An exposed patch of hydrophobic side chains with charged groups around it poses a chemical problem. A binder has to cover the greasy surface while giving any charge it buries a partner to replace the lost water. Here that surface belongs to a putative restriction endonuclease from Actinokineospora, and the binder is a 64-residue miniprotein. All structures and outcomes come from computer models of the interface, and none is measured.

Target sequence: MSPTRTPIHMRVLARMFSQIDSQISQGLRVFPEVGIVVDVSSPTVRVPDLVITTAAVDQDEPLVRAEDVVLAVEIVSPGSELVDTTVKPFEYADAGIPNFWLVDPAPPVTVTVYSLADGNYEESQRAERGLEVVAPCELRIDLAALSR

Starting binder: DPEITKDGILIFDFKGKSFEIPIDKKGNFDEDAMEAAINSYESEKEKASLKRYLKAIEPWIKKQ

Modelled complex:
């Protein structure tokens, strides 16, 4: 990743991780900054800010298989907007990752939720202040608290 | 990651291959180069995937 992450990016990441970790279903796991193989032919490896996997993940392997990933989260960084908003989401959808969140860390923090439909991501929700989803599991995220 | 050269050539990697596709002043792909890139894959799934990729980055291309 070429751009330096700002303190606000890192804070939003850490606090979102904490909220997800406190609520996540026992059959799922959340990780910050793990490498995912999104294309085996190149291969291509991407490192989302947060990832939720199934329990099938091999936690002793350095790279995670895309089929074990149920959510990828990208927090937008200055200087990498094309990659964060277009290239990575395309790769995640093409790899079959069913859920994707795009986070704008500039206050007020917003999250756009995408769900996979016919090989493409479609926006299913855009949230400020509070996010409530049922996939990949029931999660309630206090967005206003992420930047405090 | 995709780049556009000063000469108007889109350069990118996709599924193990590197491509160069000329872009006109309106941001349109050179048709022959685009077709050759798509047809460099034997799999219909990969062909369709490349078509979707080019469509996804097209708004960015037209801003350049």
């Amino acid at each position: 990743m070429s751009p330096t992450r700002t303190p606000i990016h890192m804070r939003v990441l850490a606090r979102m991780f904490s909220q997800i970790d406190s609520q996540i279903s026992q059959g799922l796991r959340v990780f910050p900054e793990v490498g995912i193989v999104v294309d085996v032919s190149s291969p291509t490896v991407r490192v989302p800010d947060l990832v939720i996997t199934t329990a099938a993940v091999d936690q002793d392997e350095p790279l995670v298989r895309a089929e074990d990933v149920v959510l990828a989260v990208e927090i937008v960084s200055p200087g990498s907007e094309l990659v964060d908003t277009t290239v990575k989401p395309f790769e995640y959808a093409d790899a079959g990752i069913p859920n994707f969140w795009l986070v704008d860390p500039a206050p007020p923090v917003t999250v756009t939720v995408y769900s996979l439909a016919d090989g493409n991501y479609e926006e299913s929700q855009r949230a400020e202040r509070g996010l409530e989803v049922v996939a990949p599991c029931e999660l309630r995220i206090d967005l206003a608290a992420l930047s405090r | 990651d995709p780049e556009i050269t000063k000469d108007g050539i889109l350069i990118f990697d996709f599924k193990g291959k590197s491509f160069e596709i000329p872009i006109d002043k309106k941001g349109n792909f050179d048709e022959d180069a685009m077709e050759a890139a798509i047809n460099s894959y034997e799999s219909e799934k990969e062909k369709a995937s490349l078509k979707r990729y080019l469509k996804a980055i097209e708004p960015w291309i037209k801003k350049q």

At the start, binder F14, R52 and Y53 gather around target F90, while binder P2 and W60 lie against target L82. Binder D1 forms a salt bridge with target R46, and binder K15 and S49 both engage target D94. Every replacement is made in the binder, and each variant is compared with the working design, the best so far.

Q: What does I21->V do in the third strand?

A: Predicted binding is about the same. Neither side chain has a steady contact with the target. Binder R52 loses its contact with target F90, at no apparent cost, and the starting design stays.

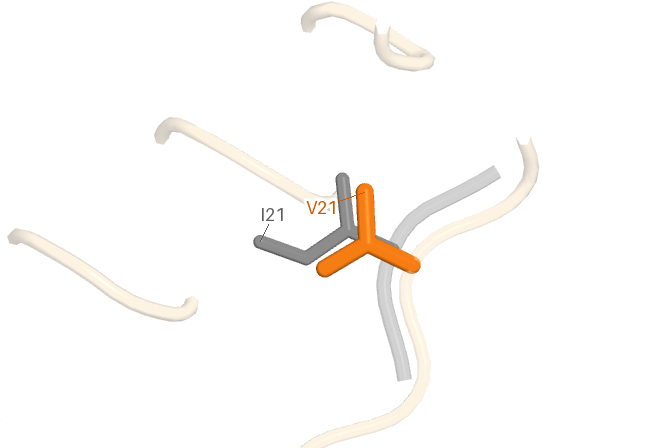
I21->V, with no target residue close enough to draw; close-ups show the old side chain in gray, the new in orange and target residues in blue. Each close-up shows one of several predicted models, with close polar atoms joined by dashes; a bond that most other predictions lack is treated as absent in the text.

Q: What happens with F14->L + D32->G + W60->Y?

A: This variant is predicted to bind more tightly and becomes the working design. L14, in the second strand, still meets target F90, and Y60, in the second helix, still meets target L82. Position 32, in the first helix, has no steady contact either way. Binder K15 gains a backbone hydrogen bond to target D39, R52 reaches target G119, and K63 meets L82 as P2 leaves it. This comparison cannot divide the credit among the replacements.

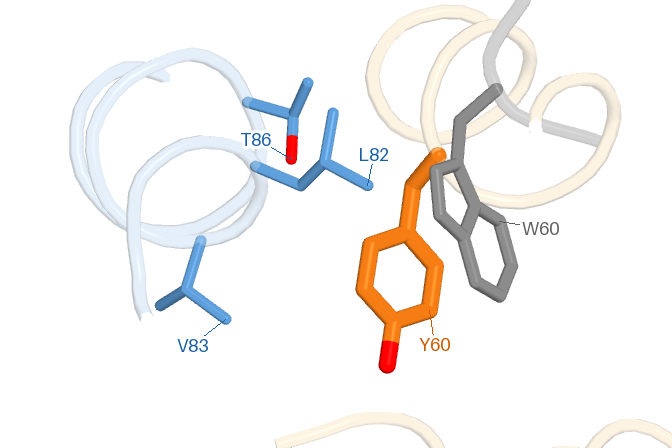
W60->Y with target L82, V83 and T86.

Q: And L14->F, restoring the original residue?

A: It is predicted to bind much more weakly. Phenylalanine still touches target F90, and binder I57 picks up target L82 and T86, but the new contacts of K15, R52 and K63 disappear. Leucine therefore matters in this background, perhaps because its smaller side chain lets its neighbours settle against the target.

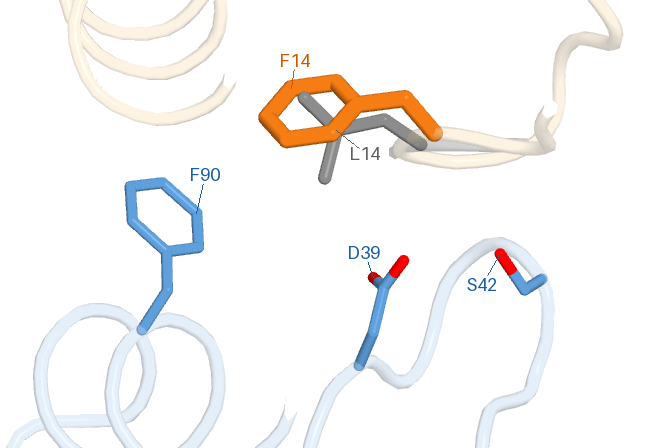
L14->F with target D39, S42 and F90.

Q: How does K15->E fare in the adjoining loop?

A: The model predicts far weaker binding. Lysine makes a salt bridge with target D94 and a backbone hydrogen bond to target D39, whereas the glutamate variant cannot be placed reliably. A negative charge near these aspartates is probably repelled.

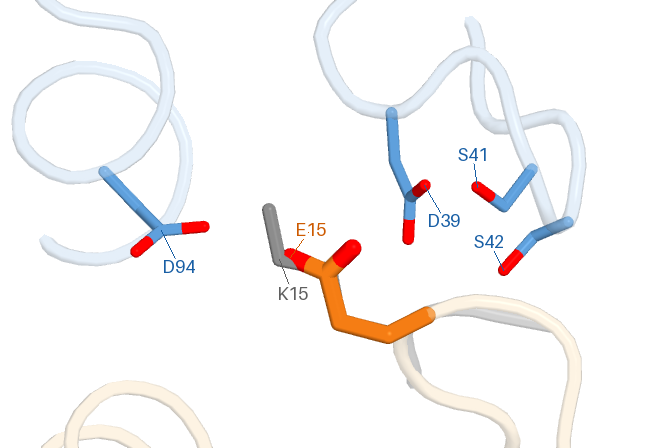
K15->E laid onto the earlier design's pose, with target D39, S41, S42 and D94.

Q: What about I57->M in the second helix?

A: Predicted binding hardly changes. Isoleucine only grazes target T86 and V87, and the longer methionine rests against V87. That contact brings no clear gain, so isoleucine stays.

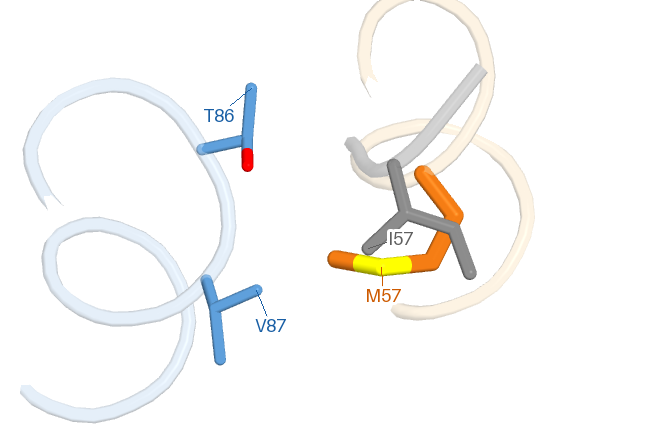
I57->M with target T86 and V87.

Q: What comes of I9->V in the second strand?

A: The variant is predicted to bind more weakly and is set aside. Neither residue contacts the target steadily, though binder K63 loses target L82. The contacts offer no direct explanation; a change in the binder's internal packing is one possibility.

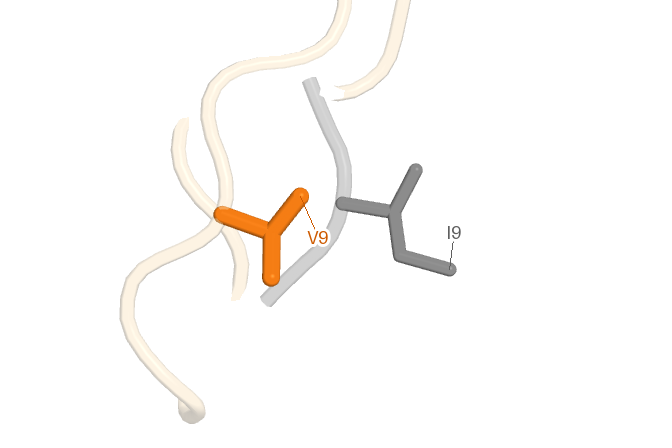
I9->V, with no target residue close enough to draw.

Q: How does L14->F + R52->F + Y60->A turn out?

A: It is predicted to bind much more weakly, and no dependable arrangement emerges. In the working design, L14 and R52 share target F90, R52 also touches target G119, and Y60 covers target L82. L14->F is costly by itself, so the roles of the other replacements remain unclear.

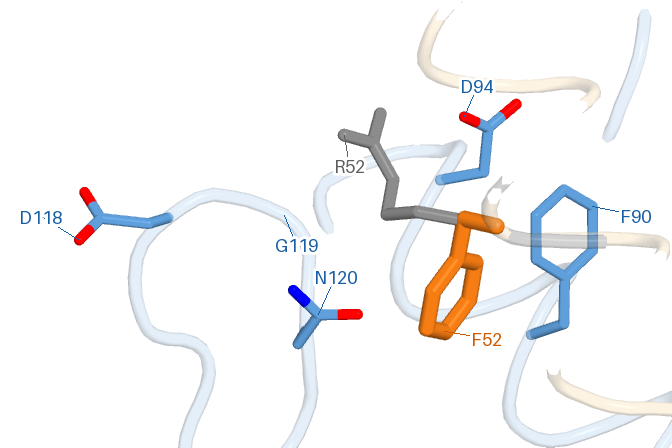
R52->F laid onto the earlier design's pose, with target F90, D94, D118, G119 and N120.

Q: What does P59->K do in the second helix?

A: Tighter binding is predicted, and the replacement is carried forward. Proline touches target T86, while lysine has no steady target contact. Binder Y60 now reaches target E81 and T86, and P2 returns to target L82, although K15 loses its bond to D39 and K63 leaves L82. Proline lacks the backbone NH that helices use for hydrogen bonding, so removing it may let this helix present Y60 better.

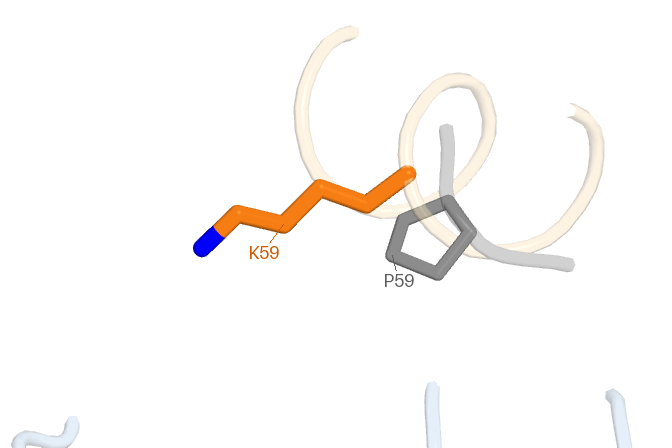
P59->K with the old binder laid onto the new pose and no target residue close enough to draw.

Q: What follows from E35->Q in the first helix?

A: The variant is predicted to bind about as tightly and is not kept. It removes a negative charge, but neither residue engages the target steadily.

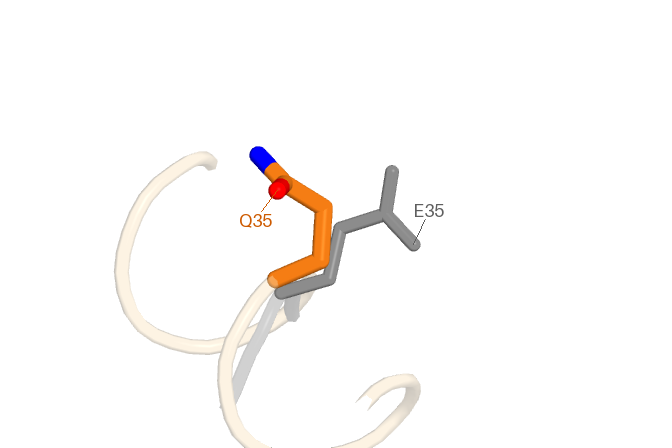
E35->Q, with no target residue close enough to draw.

Q: And E3->I in the first strand?

A: Again the prediction is essentially level, and glutamate stays. Neither side chain has a lasting target contact, so the added hydrophobic surface seems to find nothing to cover.

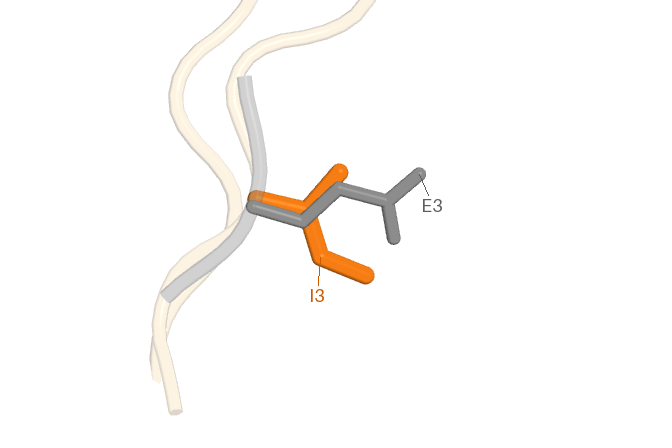
E3->I, with no target residue close enough to draw.

Q: What is the effect of K15->V + G16->I + Y60->F?

A: This combination is predicted to bind far more weakly, and its placement is uncertain. Valine cannot reproduce the K15 salt bridge to target D94. Isoleucine may strain the loop where the G16 backbone bonds to target S42. Phenylalanine removes the hydroxyl from a ring lying against target E81, L82 and T86. Any of these could contribute.

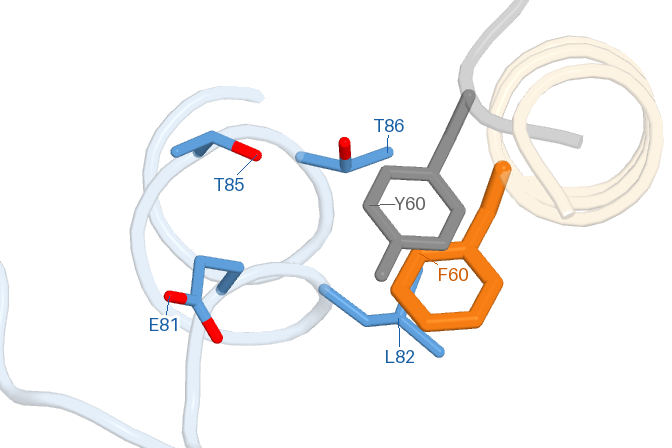
Y60->F laid onto the earlier design's pose, with target E81, L82, T85 and T86.

Q: What about K15->L + S49->Y + Y60->S?

A: Much weaker binding is predicted, with no convincing binding geometry. Target D94 loses the charge of binder K15, and the small hydrogen-bonding S49 in the second helix becomes a bulky ring. Serine at 60 also offers little cover for target L82. These effects cannot be separated.

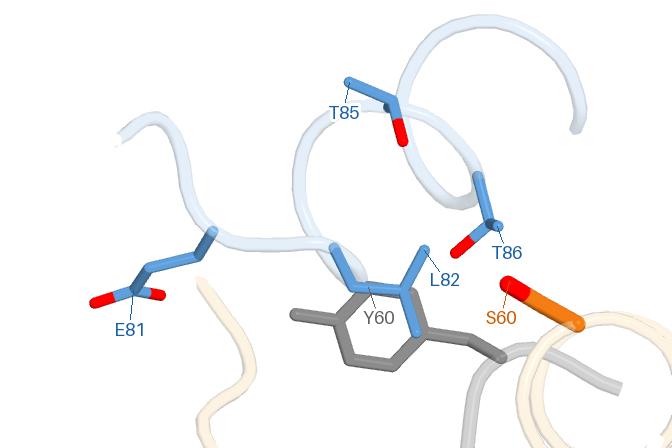
Y60->S with target E81, L82, T85 and T86.

Q: How does K15->R compare?

A: It is predicted to bind more weakly, so lysine stays. Arginine keeps the salt bridge to target D94 and adds a backbone hydrogen bond to target D39, while binder Y60 loses target E81. These contacts do not clearly explain the decline, but positive charge alone appears insufficient.

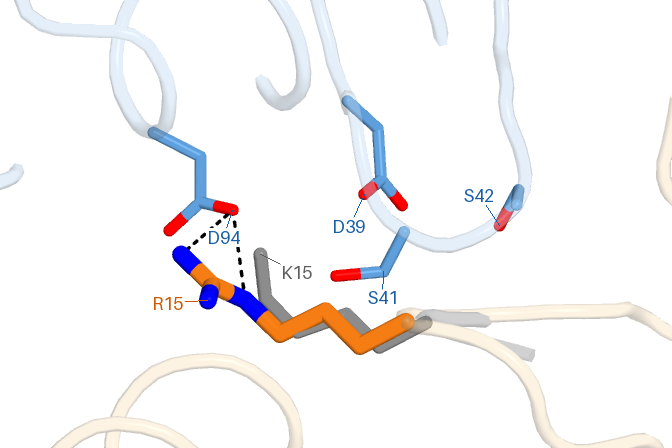
K15->R with target D39, S41, S42 and D94.

Q: What happens with R52->Y in the second helix?

A: The variant is predicted to bind much more weakly, and the model cannot settle on its position. In the current working design, R52 lies along target F90, G119 and N120 and forms a salt bridge with D94. Tyrosine offers a surface for packing, but lacks arginine's charge and flexible reach.

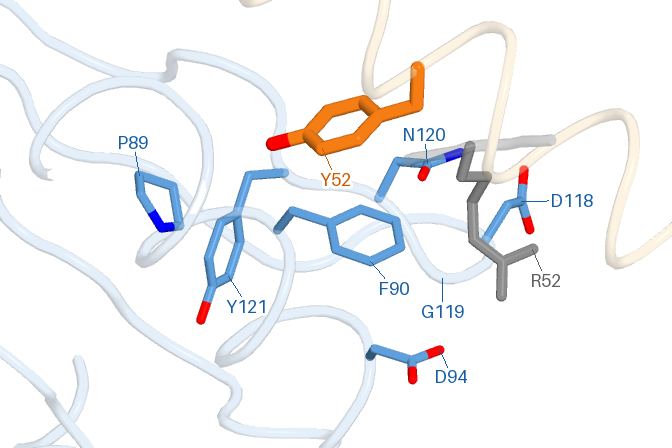
R52->Y with target P89, F90, D94, D118, G119, N120 and Y121.

Q: And R52->S at the same position?

A: Here too, predicted binding is far weaker. Serine retains only target N120, and the binder shifts. Binder S49 moves onto target F90, and Y53 and A56 onto target T86, but the G16 and S49 hydrogen bonds and the Y60 contact with T86 are lost. With both a large and a small substitute faring badly, arginine's combination of length and charge seems to anchor the binder.

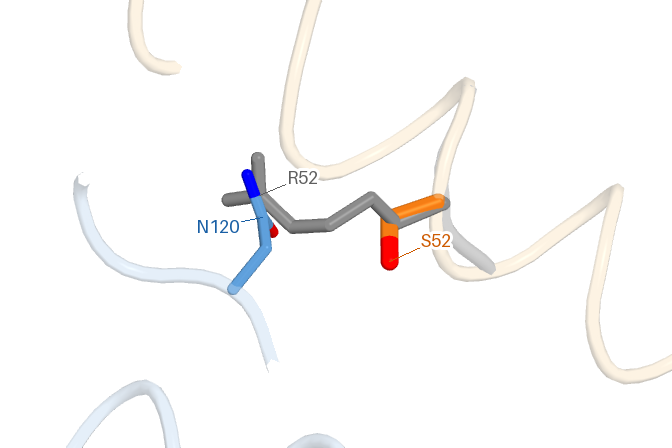
R52->S with the old binder laid onto the new pose, beside target N120.

Q: What does I57->M do with K59 now present?

A: This time it is predicted to bind more tightly, giving a new working design. Isoleucine only brushes target L82, T86 and V87, whereas methionine settles against L82, though binder Y60 loses target E81. With proline at 59, methionine meets V87 instead and is neutral. Its value appears to depend on how the helix presents it.

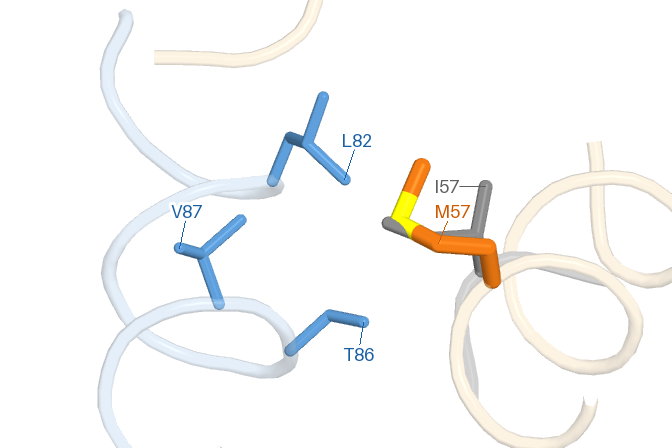
I57->M with target L82, T86 and V87.

Q: How does D1->S + K15->I + R52->K fare?

A: It is predicted to bind far more weakly and yields no trustworthy complex. Serine cannot supply the N-terminal salt bridge to target R46, nor isoleucine the one to target D94. Lysine at 52 keeps the charge but may not match arginine, which now also hydrogen-bonds to the backbone of target G119. No single replacement can be blamed.

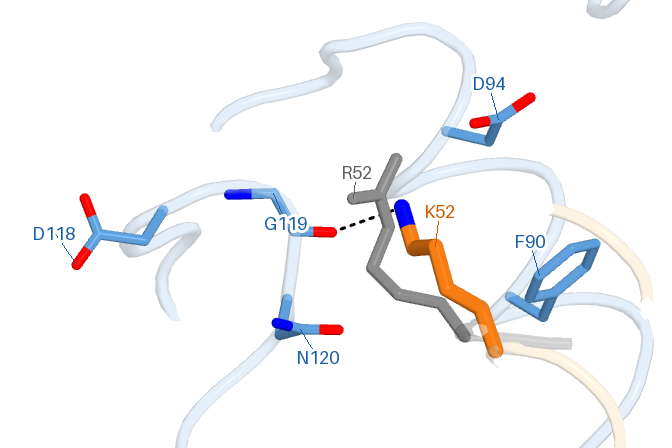
R52->K with target F90, D94, D118, G119 and N120.

Q: What comes of Y53->Q in the second helix?

A: The prediction is much weaker binding, with the binder's location unresolved. Tyrosine sits against target F90, and the smaller, polar glutamine probably cannot replace that aromatic contact.

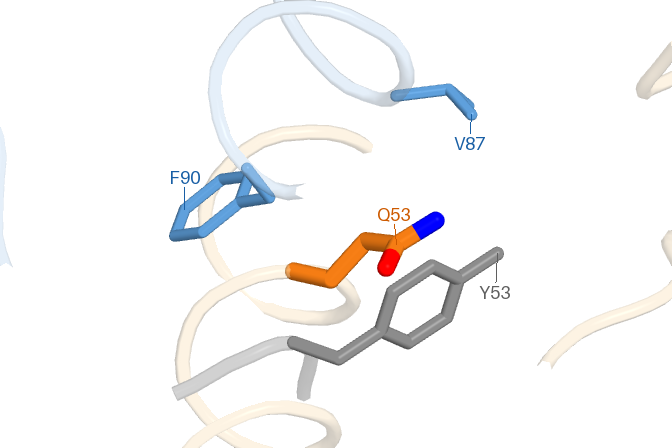
Y53->Q with target V87 and F90.

The best design overall carries F14->L + D32->G + I57->M + P59->K + W60->Y. It is predicted to bind much more tightly than the start, with a confidently modelled interface.

Final binder: DPEITKDGILIFDLKGKSFEIPIDKKGNFDEGAMEAAINSYESEKEKASLKRYLKAMEKYIKKQ

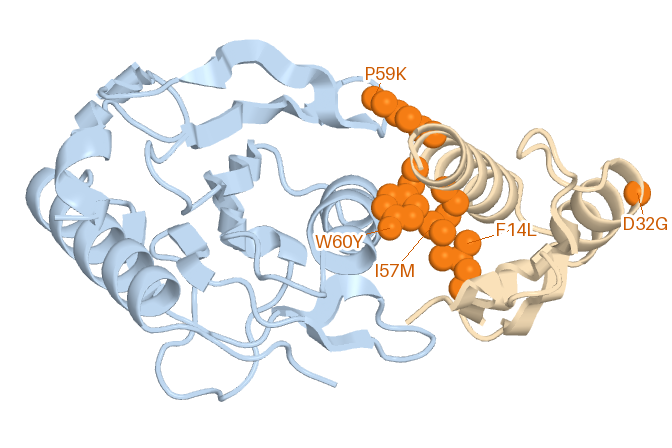
The final complex, with the target pale blue, the binder pale orange and side chains that differ from the start as orange spheres.

The predictions favor a binder that surrounds target F90 with leucine at 14, arginine at 52 and an aromatic ring at 53. Target D94 is best served by binder K15 and R52, with S49 adding a hydrogen bond. Around target L82, they favor methionine at 57 once proline 59 has become lysine, alongside P2 and Y60. Binder D1 pairs with target R46 and the G16 backbone with target S42, although neither is tested alone, and the same caveat applies to S49 and Y60.

The models argue against phenylalanine at 14, glutamate or even arginine at 15, uncharged substitutes at 52 and glutamine at 53. Away from the interface, they tolerate the replacements at 3, 21 and 35 but prefer to keep I9.